# Side-chain substitutions in an antibody Fv directed at an Rha family transcriptional regulator

The site on this Rha family transcriptional regulator from Enterobacteriaceae poses a problem of mixed chemistry. Its helices and loops place lysines, an arginine and acidic groups beside nonpolar side chains, so a binder must accommodate both charges while covering hydrophobic surface. All structures and changes in binding described here were computed, and none was checked by experiment.

Target sequence: MMLSTEIRMTSSEIAELTGKKHKNVIADCRTVFEALNLQSADFSADYIDAQKEFILDRDLTMTLVMGYSIPLRHRVARRLRELESLRGAMGMRVFEEVAA

Starting antibody Fv: VH: QVQLVQSGGEVKKPGASVKVSCKASGYTFTRYYISWVRQAPGQGLEWMGWIYGGNGATNYEQKFQGRVTMTTDTSTGTAYMELRSLTSDDTAVYYCARENMFRKGTDTIDGMDVWGQGTTVTVSS VL: DIQLTQSPDSLAVSLGERATINCKSSQSLLDSFLNGNYLAWYQQKPGQPPKLLIYWASTRASGVPDRFSGSGSGTDFTLTISSLQAEDVAVYYCQQDLSEPTTFGGGTKVDIK

Co-folded model of the target and the binder:
């Protein structure tokens, strides 16, 4: 039984961390996808009761924020490190529960 | 009763600076943007930039980059716009406006839904 | 930058008649992912700040009378006042907020004929 270790961050979370408007983060994501020949639909999260958002892996998140100012990309980079730490802790708990 | 109340009108000489305040009430200041829009006499609306109440992030229109500074005081719910190196072309009414946007998982409403009463800045020698 | 061109610059309309104001954008304002046209309409009466009437091209803001309606998609948008009232004498502005810098049209002055 393998726990997923993939770190993901949403366009809404990036907007909140950076103070950029969500629609502007969405536009930035599309620029990144186009430059990398990726299809936006592969990263879309659609909800009935909430605004659509993109879900980005670690590499795409870092690619996105490299175009942002140094303070903004630092905020996002620190959040990714926090998520990596939380993922490690969650992975150990799930492993312990399954082994028991 | 969401409300934006601006500081009073000012008369300035060319080369001076002006700082306009915009006091917000009736809503959670740190969850919204404040945009600044000016209007010269008999003219249309010109967007100057915005500031985010949550963390003080700003975005300035290129025309004003280097001359404008927007700040907030979250303890009082007040936004400020300072415009430096004034010329007669800066004579205008300056408005603050709240952008009615939700973040993270909510519908985005597009528009400046609440406006301050305006602050007249006159630049004359 | 996205430019907005309003027409006409001014119009005079008899009380109770229809007023039609056009706004043309230099680029499409439709965002298919966020599912909307990022075009708003504002009313500004003499001596007052602007007031939001319509956002997303056709959604009336709270408290706006239903005689105000917005339509259009992409690059061509229309504000319609179905039965002009005396209190509708104002200048009307369109605004795009698809991309920064957000921009306004030049305005359309509406008067009673």
């Amino acid at each position: 039984m393998m726990l997923s270790t993939e770190i993901r961050m949403t366009s809404s979370e990036i907007a909140e961390l950076t103070g950029k408007k969500h629609k502007n983060v969405i536009a930035d994501c599309r620029t990144v996808f186009e430059a990398l020949n990726l299809q936006s639909a592969d990263f879309s999260a659609d909800y009935i009761d909430a605004q659509k958002e993109f879900i980005l892996d670690r590499d795409l998140t870092m690619t996105l924020v490299m175009g942002y100012s140094i303070p903004l990309r630092h905020r996002v980079a620190r959040r990714l490190r926090e998520l990596e730490s939380l993922r490690g802790a969650m992975g150990m708990r799930v492993f312990e529960e399954v082994a028991a | 009763q969401v409300q934006l109340v601006q500081s009073g009108g000012e008369v300035k000489k060319p080369g001076a600076s002006v700082k306009v305040s915009c006091k917000a009430s009736g809503y959670t200041f740190t969850r919204y943007y404040i945009s600044w829009v000016r209007q010269a006499p008999g003219q249309g609306l010109e967007w100057m930039g915005w500031i985010y109440g949550g963390n003080g992030a700003t975005n300035y229109e290129q025309k004003f980059q280097g001359r404008v500074t927007m700040t907030t005081d979250t303890s009082t719910g007040t936004a400020y716009m300072e415009l430096r190196s004034l010329t007669s072309d800066d004579t205008a009414v300056y408005y603050c406006a709240r952008e009615n946007m939700f973040r993270k998982g909510t519908d985005t409403i597009d528009g400046m839904d609440v406006w301050g009463q305006g602050t007249t800045v006159t630049v004359s020698s | 930058d996205i430019q907005l061109t309003q027409s006409p610059d001014s119009l005079a309309v008899s009380l109770g008649e229809r007023a039609t104001i056009n706004c043309k954008s230099s680029q499409s304002l439709l965002d298919s992912f966020l599912n909307g046209n990022y075009l708003a309409w504002y009313q500004q009466k003499p001596g007052q700040p602007p007031k939001l009437l319509i956002y997303w091209a056709s959604t009336r803001a709270s408290g706006v009378p239903d005689r105000f309606s917005g339509s259009g998609s992409g690059t061509d948008f229309t504000l319609t006042i179905s039965s002009l009232q005396a209190e509708d004498v104002a200048v009307y502005y369109c605004q795009q907020d698809l991309s920064e810098p957000t921009t306004f049209g030049g305005g359309t002055k509406v008067d009673i004929k």

Residues are numbered sequentially along each chain. Each round modified the working design, the best so far, and was judged against it.

## Round 1

Heavy-chain p.Gly105Tyr/light-chain p.Asp97Trp replaced a CDR-H3 glycine that grazed target Asp49 and Ala50, and a CDR-L3 aspartate salt-bridged to target Lys23. Predicted affinity stayed about level, and neither substitution was kept. The tyrosine packed on Ala50, while the tryptophan lay against Lys23 and made a backbone hydrogen bond. These contacts, with a new salt bridge from heavy-chain Lys104 to target Glu53, may have offset the lost charge pair.

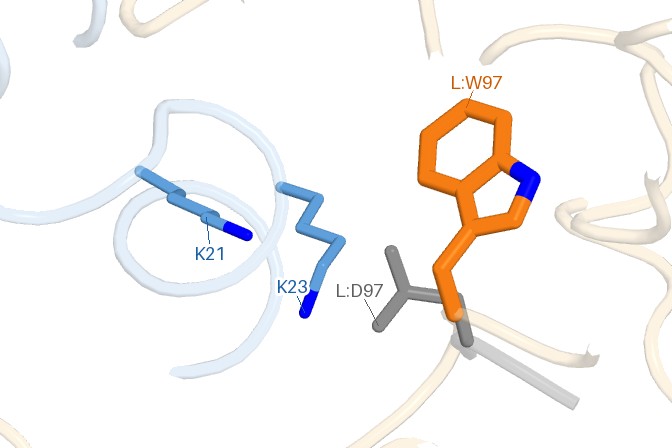
Light-chain p.Asp97Trp with target Lys21 and Lys23, showing the old side chain in gray, the new in orange and target residues in blue. The close-ups each come from a single predicted structure, whose polar contacts are dashed; some don't hold up in repeat predictions, and the text doesn't count them.

## Round 2

In heavy-chain p.Asn55Thr/light-chain p.Leu34Phe, the CDR-H2 asparagine had only skirted the target, and the CDR-L1 leucine had rested on target Lys23 and Gln51. The pair was a predicted upgrade to binding and entered the working design. The threonine remained peripheral, whereas the phenylalanine covered target His22, Lys23 and Ile26. Broader nonpolar packing is a plausible cause, although neither substitution was tested alone.

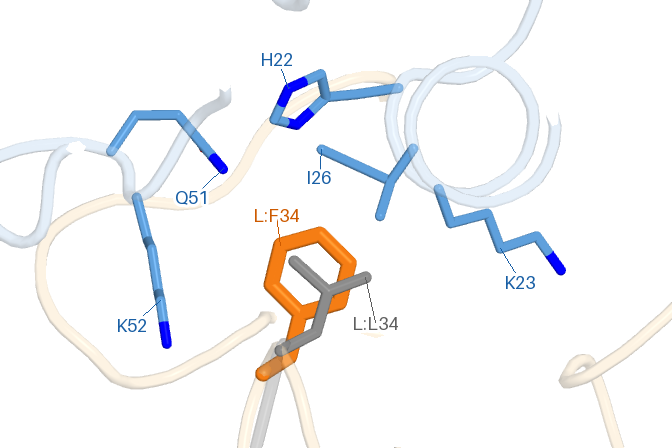
Light-chain p.Leu34Phe with target His22, Lys23, Ile26, Gln51 and Lys52.

## Round 3

Light-chain p.Asp31Thr/p.Phe33Ser removed a CDR-L1 salt bridge to target Arg30 and a ring nestled among target Ile26, Arg30, Lys52, Glu53 and Phe54. The variant was predicted to lose much of its affinity and was discarded. No reliable binding geometry emerged, perhaps because small neutral side chains could supply neither the charge nor the packing.

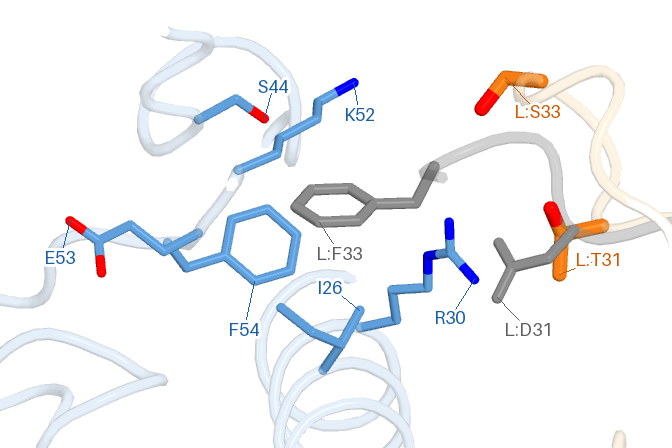
Light-chain p.Asp31Thr/p.Phe33Ser overlaid on the earlier pose, with target Ile26, Arg30 and Phe54.

## Round 4

Heavy-chain p.Gly105Trp/light-chain p.Phe34Leu enlarged the glycine bordering target Asp49 to Gln51 and removed the ring on target His22, Lys23 and Ile26. The combination was computed to be probably unfavorable for binding and was dropped. The tryptophan packed on Asp49 and Ala50, and the leucine returned to Lys23 and Gln51. Either added bulk or lost aromatic packing could have been responsible.

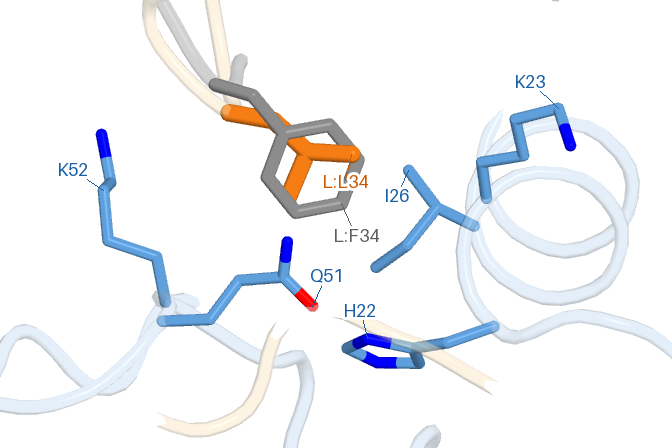
Light-chain p.Phe34Leu with target His22, Lys23, Ile26 and Gln51.

## Round 5

Light-chain p.Phe33Asn altered only the ring lying between target Ile26 and the Lys52 to Phe54 loop. Put simply, the binder was predicted to stick far less tightly, and the substitution was rejected. No dependable complex was obtained even with light-chain Asp31 intact, suggesting that this partly hydrophobic patch needs a large nonpolar partner.

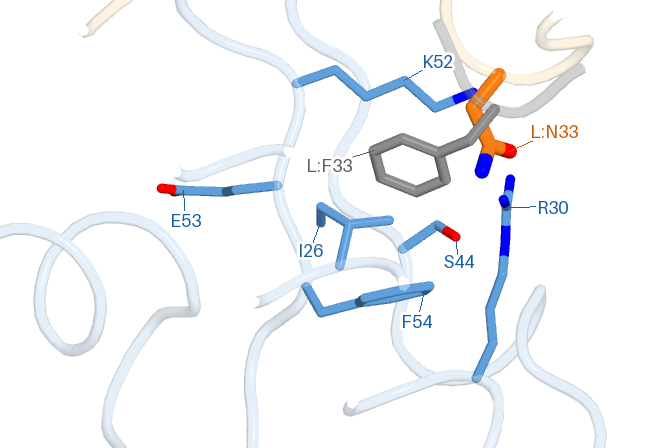
Light-chain p.Phe33Asn overlaid on the earlier pose, with target Ile26, Lys52 and Phe54.

## Round 6

Heavy-chain p.Gly105Tyr was applied alone to the glycine near target Asp49, Ala50 and Gln51. Predicted affinity probably fell, so glycine was retained. The tyrosine only brushed Asp49 and Ala50, and the contacts offered no clear explanation.

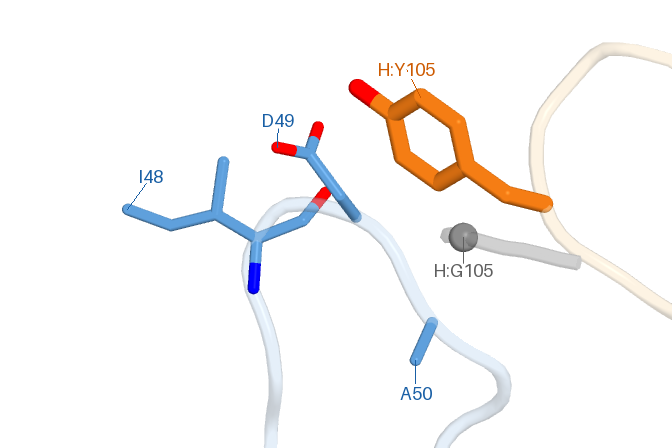
Heavy-chain p.Gly105Tyr with target Ile48, Asp49 and Ala50.

## Round 7

Heavy-chain p.Arg103Ile replaced a CDR-H3 arginine that packed on target Gln51 and shared a backbone hydrogen bond with it. The calculations rated this an upgrade, and it was carried forward. The isoleucine packed on target Lys23, and heavy-chain Tyr33 regained packing on target Gly19. A nonpolar side chain may suit the lysine's hydrocarbon stem while removing positive charge from a basic neighborhood.

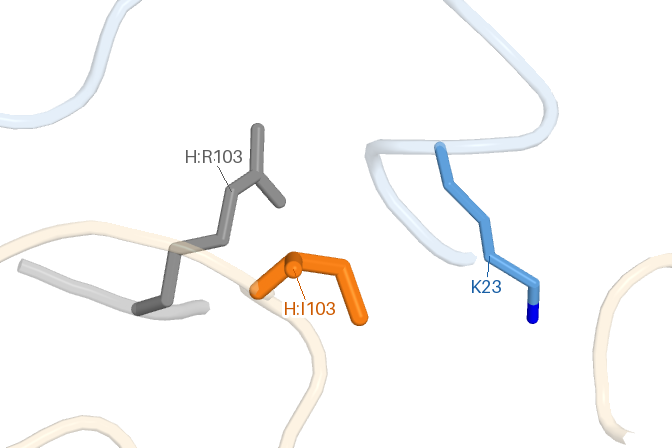
Heavy-chain p.Arg103Ile with target Lys23, the earlier binder overlaid on the new pose.

## Round 8

Heavy-chain p.Met101Lys/light-chain p.Phe34Tyr changed a CDR-H3 methionine that lay on target Ala15, Glu16 and Gly19 and bonded backbone to backbone with His22, together with the ring beside target Ile26. A large loss of affinity was predicted, and both were discarded. The lysine formed a salt bridge with Glu16 but lost the His22 bond, while the tyrosine moved to target Lys52 and bonded to its backbone. The new polar contacts apparently did not repay those surrendered.

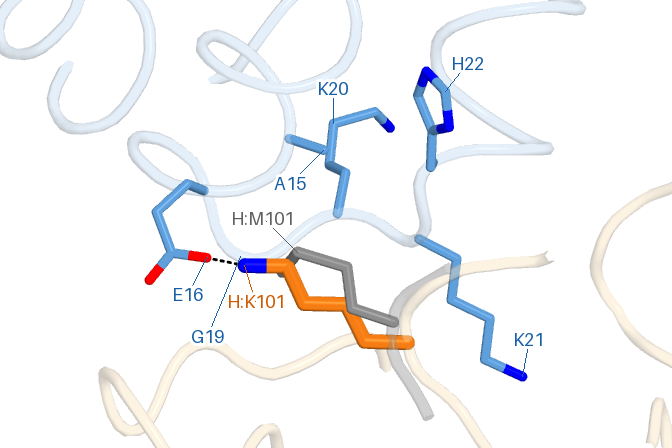
Heavy-chain p.Met101Lys with target Ala15, Glu16, Gly19 and His22.

## Round 9

Heavy-chain p.Tyr52Ile/light-chain p.Tyr38His exchanged a CDR-H2 ring on target Gly19 and a CDR-L1 ring on target Lys23. The pair was modelled as strongly unfavorable for binding and was not kept. The histidine still packed on Lys23, but the isoleucine scarcely reached Gly19, and heavy-chain Met101 left target Ala15 and Glu16. Loosened heavy-chain packing may have contributed.

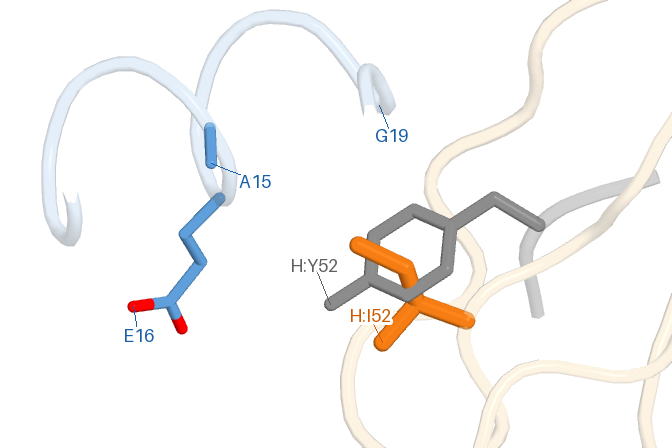
Heavy-chain p.Tyr52Ile with target Ala15, Glu16 and Gly19.

## Round 10

Heavy-chain p.Tyr52Gln changed only the ring resting on target Gly19. The binder was expected to hold the target less tightly, and tyrosine stayed. Glutamine made little contact, and heavy-chain Met101 again left target Ala15. A broad ring probably covers the exposed backbone of a glycine better than either replacement did.

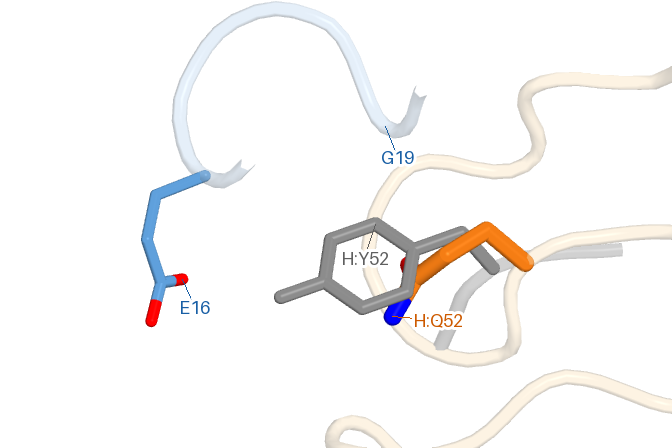
Heavy-chain p.Tyr52Gln with target Glu16 and Gly19.

## Round 11

Light-chain p.Asp31Ser/p.Asp97Asn neutralized the aspartate paired with target Arg30 and the one then paired with target Lys21 and Lys23. Computed affinity fell, and the variant was set aside. In an altered pose, the serine grazed target Asp28, and the asparagine hydrogen-bonded to target Lys21 and, through backbone, Asn24. Lost charge complementarity is a likely cause, although the separate contributions were unresolved.

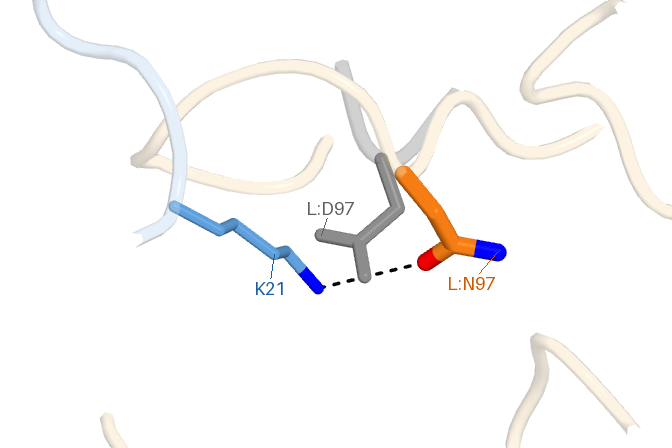
Light-chain p.Asp97Asn with target Lys21, the earlier binder overlaid on the new pose.

## Round 12

Light-chain p.Leu98Phe enlarged a CDR-L3 residue in marginal contact with target Lys23 and Asn24. This proved a roughly neutral substitution in the predictions and was not adopted. The ring only skimmed Lys23, so its extra surface presumably went unused.

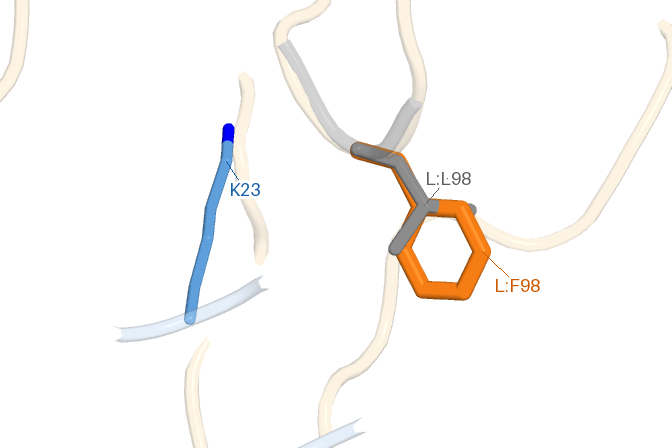
Light-chain p.Leu98Phe with target Lys23.

## Round 13

Heavy-chain p.Phe102Tyr added a hydroxyl to the CDR-H3 ring packed against target Ser12, Glu16, His22 and Gln51. The variant was predicted to lose considerable affinity and was rejected. The tyrosine kept most of that packing and hydrogen-bonded to Glu16, while light-chain Ser32 lost its bond to target Arg30. Burying a hydroxyl may have been costly, but the contacts did not account for so large an effect.

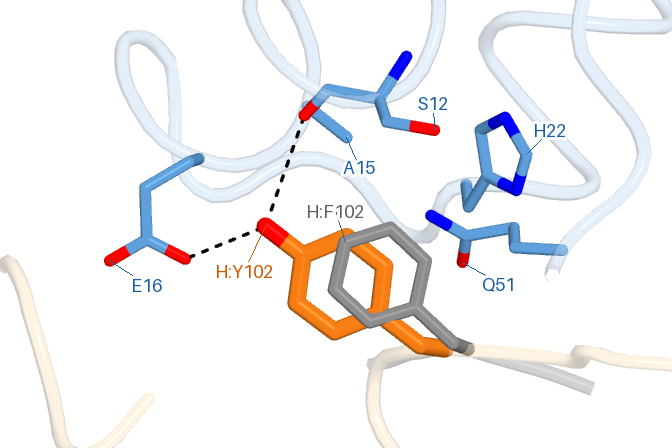
Heavy-chain p.Phe102Tyr with target Ser12, Glu16, His22 and Gln51.

## Round 14

Heavy-chain p.Phe102Pro/p.Lys104Gly removed that same ring and a lysine linked to target Gln51 by a backbone hydrogen bond. The pair was computed to be highly unfavorable and was discarded. No convincing pose was found. Beyond the lost packing, proline and glycine could have reshaped CDR-H3.

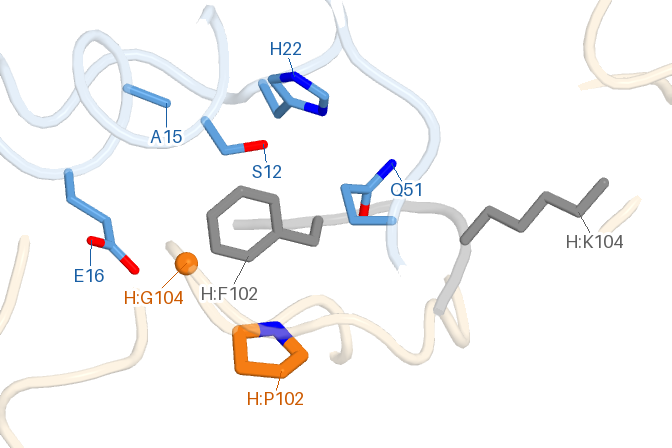
Heavy-chain p.Phe102Pro/p.Lys104Gly overlaid on the earlier pose, with target Ser12, Glu16, His22 and Gln51.

## Round 15

Heavy-chain p.Tyr33Phe removed the hydroxyl from a CDR-H1 tyrosine that hydrogen-bonded to the backbone of target Gly19, Lys20 and Lys21. The binder was predicted to stick much less tightly, so tyrosine was retained. The complex could not be modelled with confidence. Because the ring remained, the hydroxyl appeared to be what anchored this target loop.

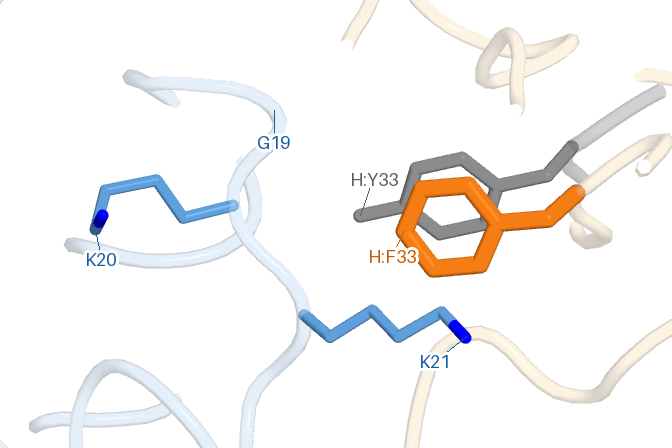
Heavy-chain p.Tyr33Phe with target Gly19, Lys20 and Lys21.

## Round 16

Heavy-chain p.Trp50Gly deleted a CDR-H2 side chain packed on target Lys21. Predicted affinity rose, and the substitution joined the working design. The glycine made no persistent contact, but heavy-chain Tyr52 shifted from target Gly19 to Glu16, and heavy-chain Thr55 packed on Glu16 and bonded to its backbone. Heavy-chain Tyr33 kept its Gly19 bond while losing those to target Lys20 and Lys21. Removing bulk may have let CDR-H2 settle against the helix.

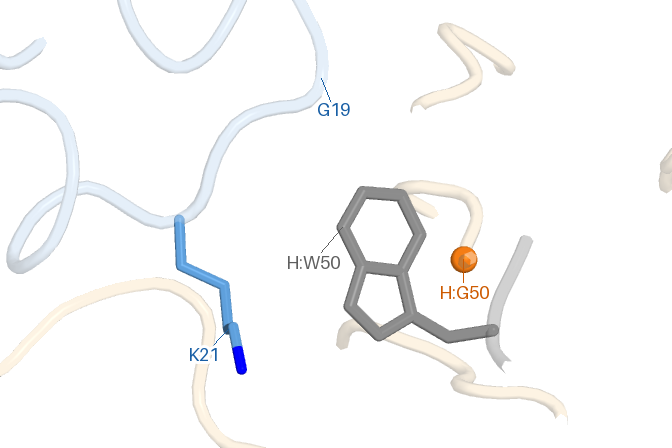
Heavy-chain p.Trp50Gly with target Gly19 and Lys21.

## Round 17

Light-chain p.Tyr38Leu replaced the ring lying on target Lys23. Binding was modelled as essentially unchanged, and the working design stood. Leucine also packed on Lys23, suggesting that an aliphatic surface sufficed there.

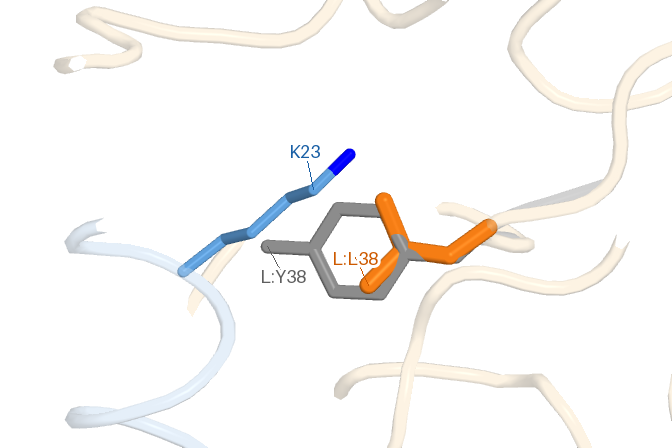
Light-chain p.Tyr38Leu with target Lys23.

## Final design and site preferences

The best design came from round 16 and carried heavy-chain p.Trp50Gly/p.Asn55Thr/p.Arg103Ile and light-chain p.Leu34Phe. Its interface was modelled confidently, and it was predicted to bind far better than the starting Fv.

Final sequence: VH: QVQLVQSGGEVKKPGASVKVSCKASGYTFTRYYISWVRQAPGQGLEWMGGIYGGTGATNYEQKFQGRVTMTTDTSTGTAYMELRSLTSDDTAVYYCARENMFIKGTDTIDGMDVWGQGTTVTVSS VL: DIQLTQSPDSLAVSLGERATINCKSSQSLLDSFFNGNYLAWYQQKPGQPPKLLIYWASTRASGVPDRFSGSGSGTDFTLTISSLQAEDVAVYYCQQDLSEPTTFGGGTKVDIK

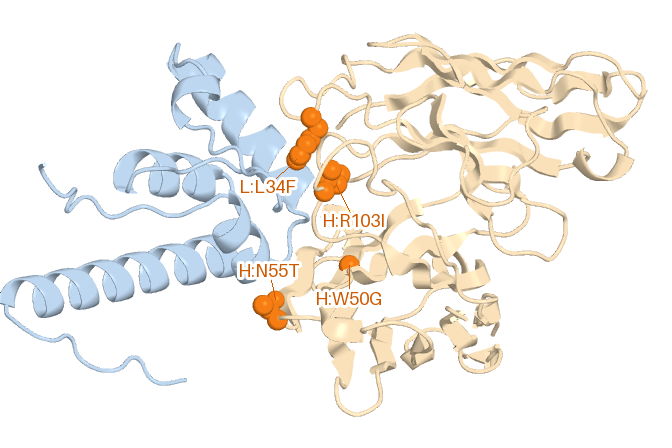
The final complex, with the target in pale blue, the binder in pale orange and side chains that differ from the start as orange spheres.

The predictions favored an interface built on aromatic residues: heavy-chain Tyr33 with its hydroxyl on the target Gly19 backbone, heavy-chain Phe102 against target Ser12, Glu16, His22 and Gln51, light-chain Phe33 by target Ile26 and Phe54, and heavy-chain Tyr52 near target Glu16. They also favored isoleucine at heavy-chain 103 against target Lys23 and free space at heavy-chain 50. Evidence for heavy-chain Thr55 and Met101 and light-chain Phe34 came only from paired substitutions.

Acidic side chains complemented the target's basic groups, with light-chain Asp31 facing Arg30, light-chain Asp97 and Glu100 facing the lysines, and heavy-chain Glu99 and Asp110 doing likewise. Light-chain 38 and 98 tolerated other nonpolar residues. The predictions argued against small polar residues at light-chain 33, neutralizing both light-chain aspartates together, probably bulk at heavy-chain 105, and either removing the hydroxyl at heavy-chain 33 or adding one at heavy-chain 102.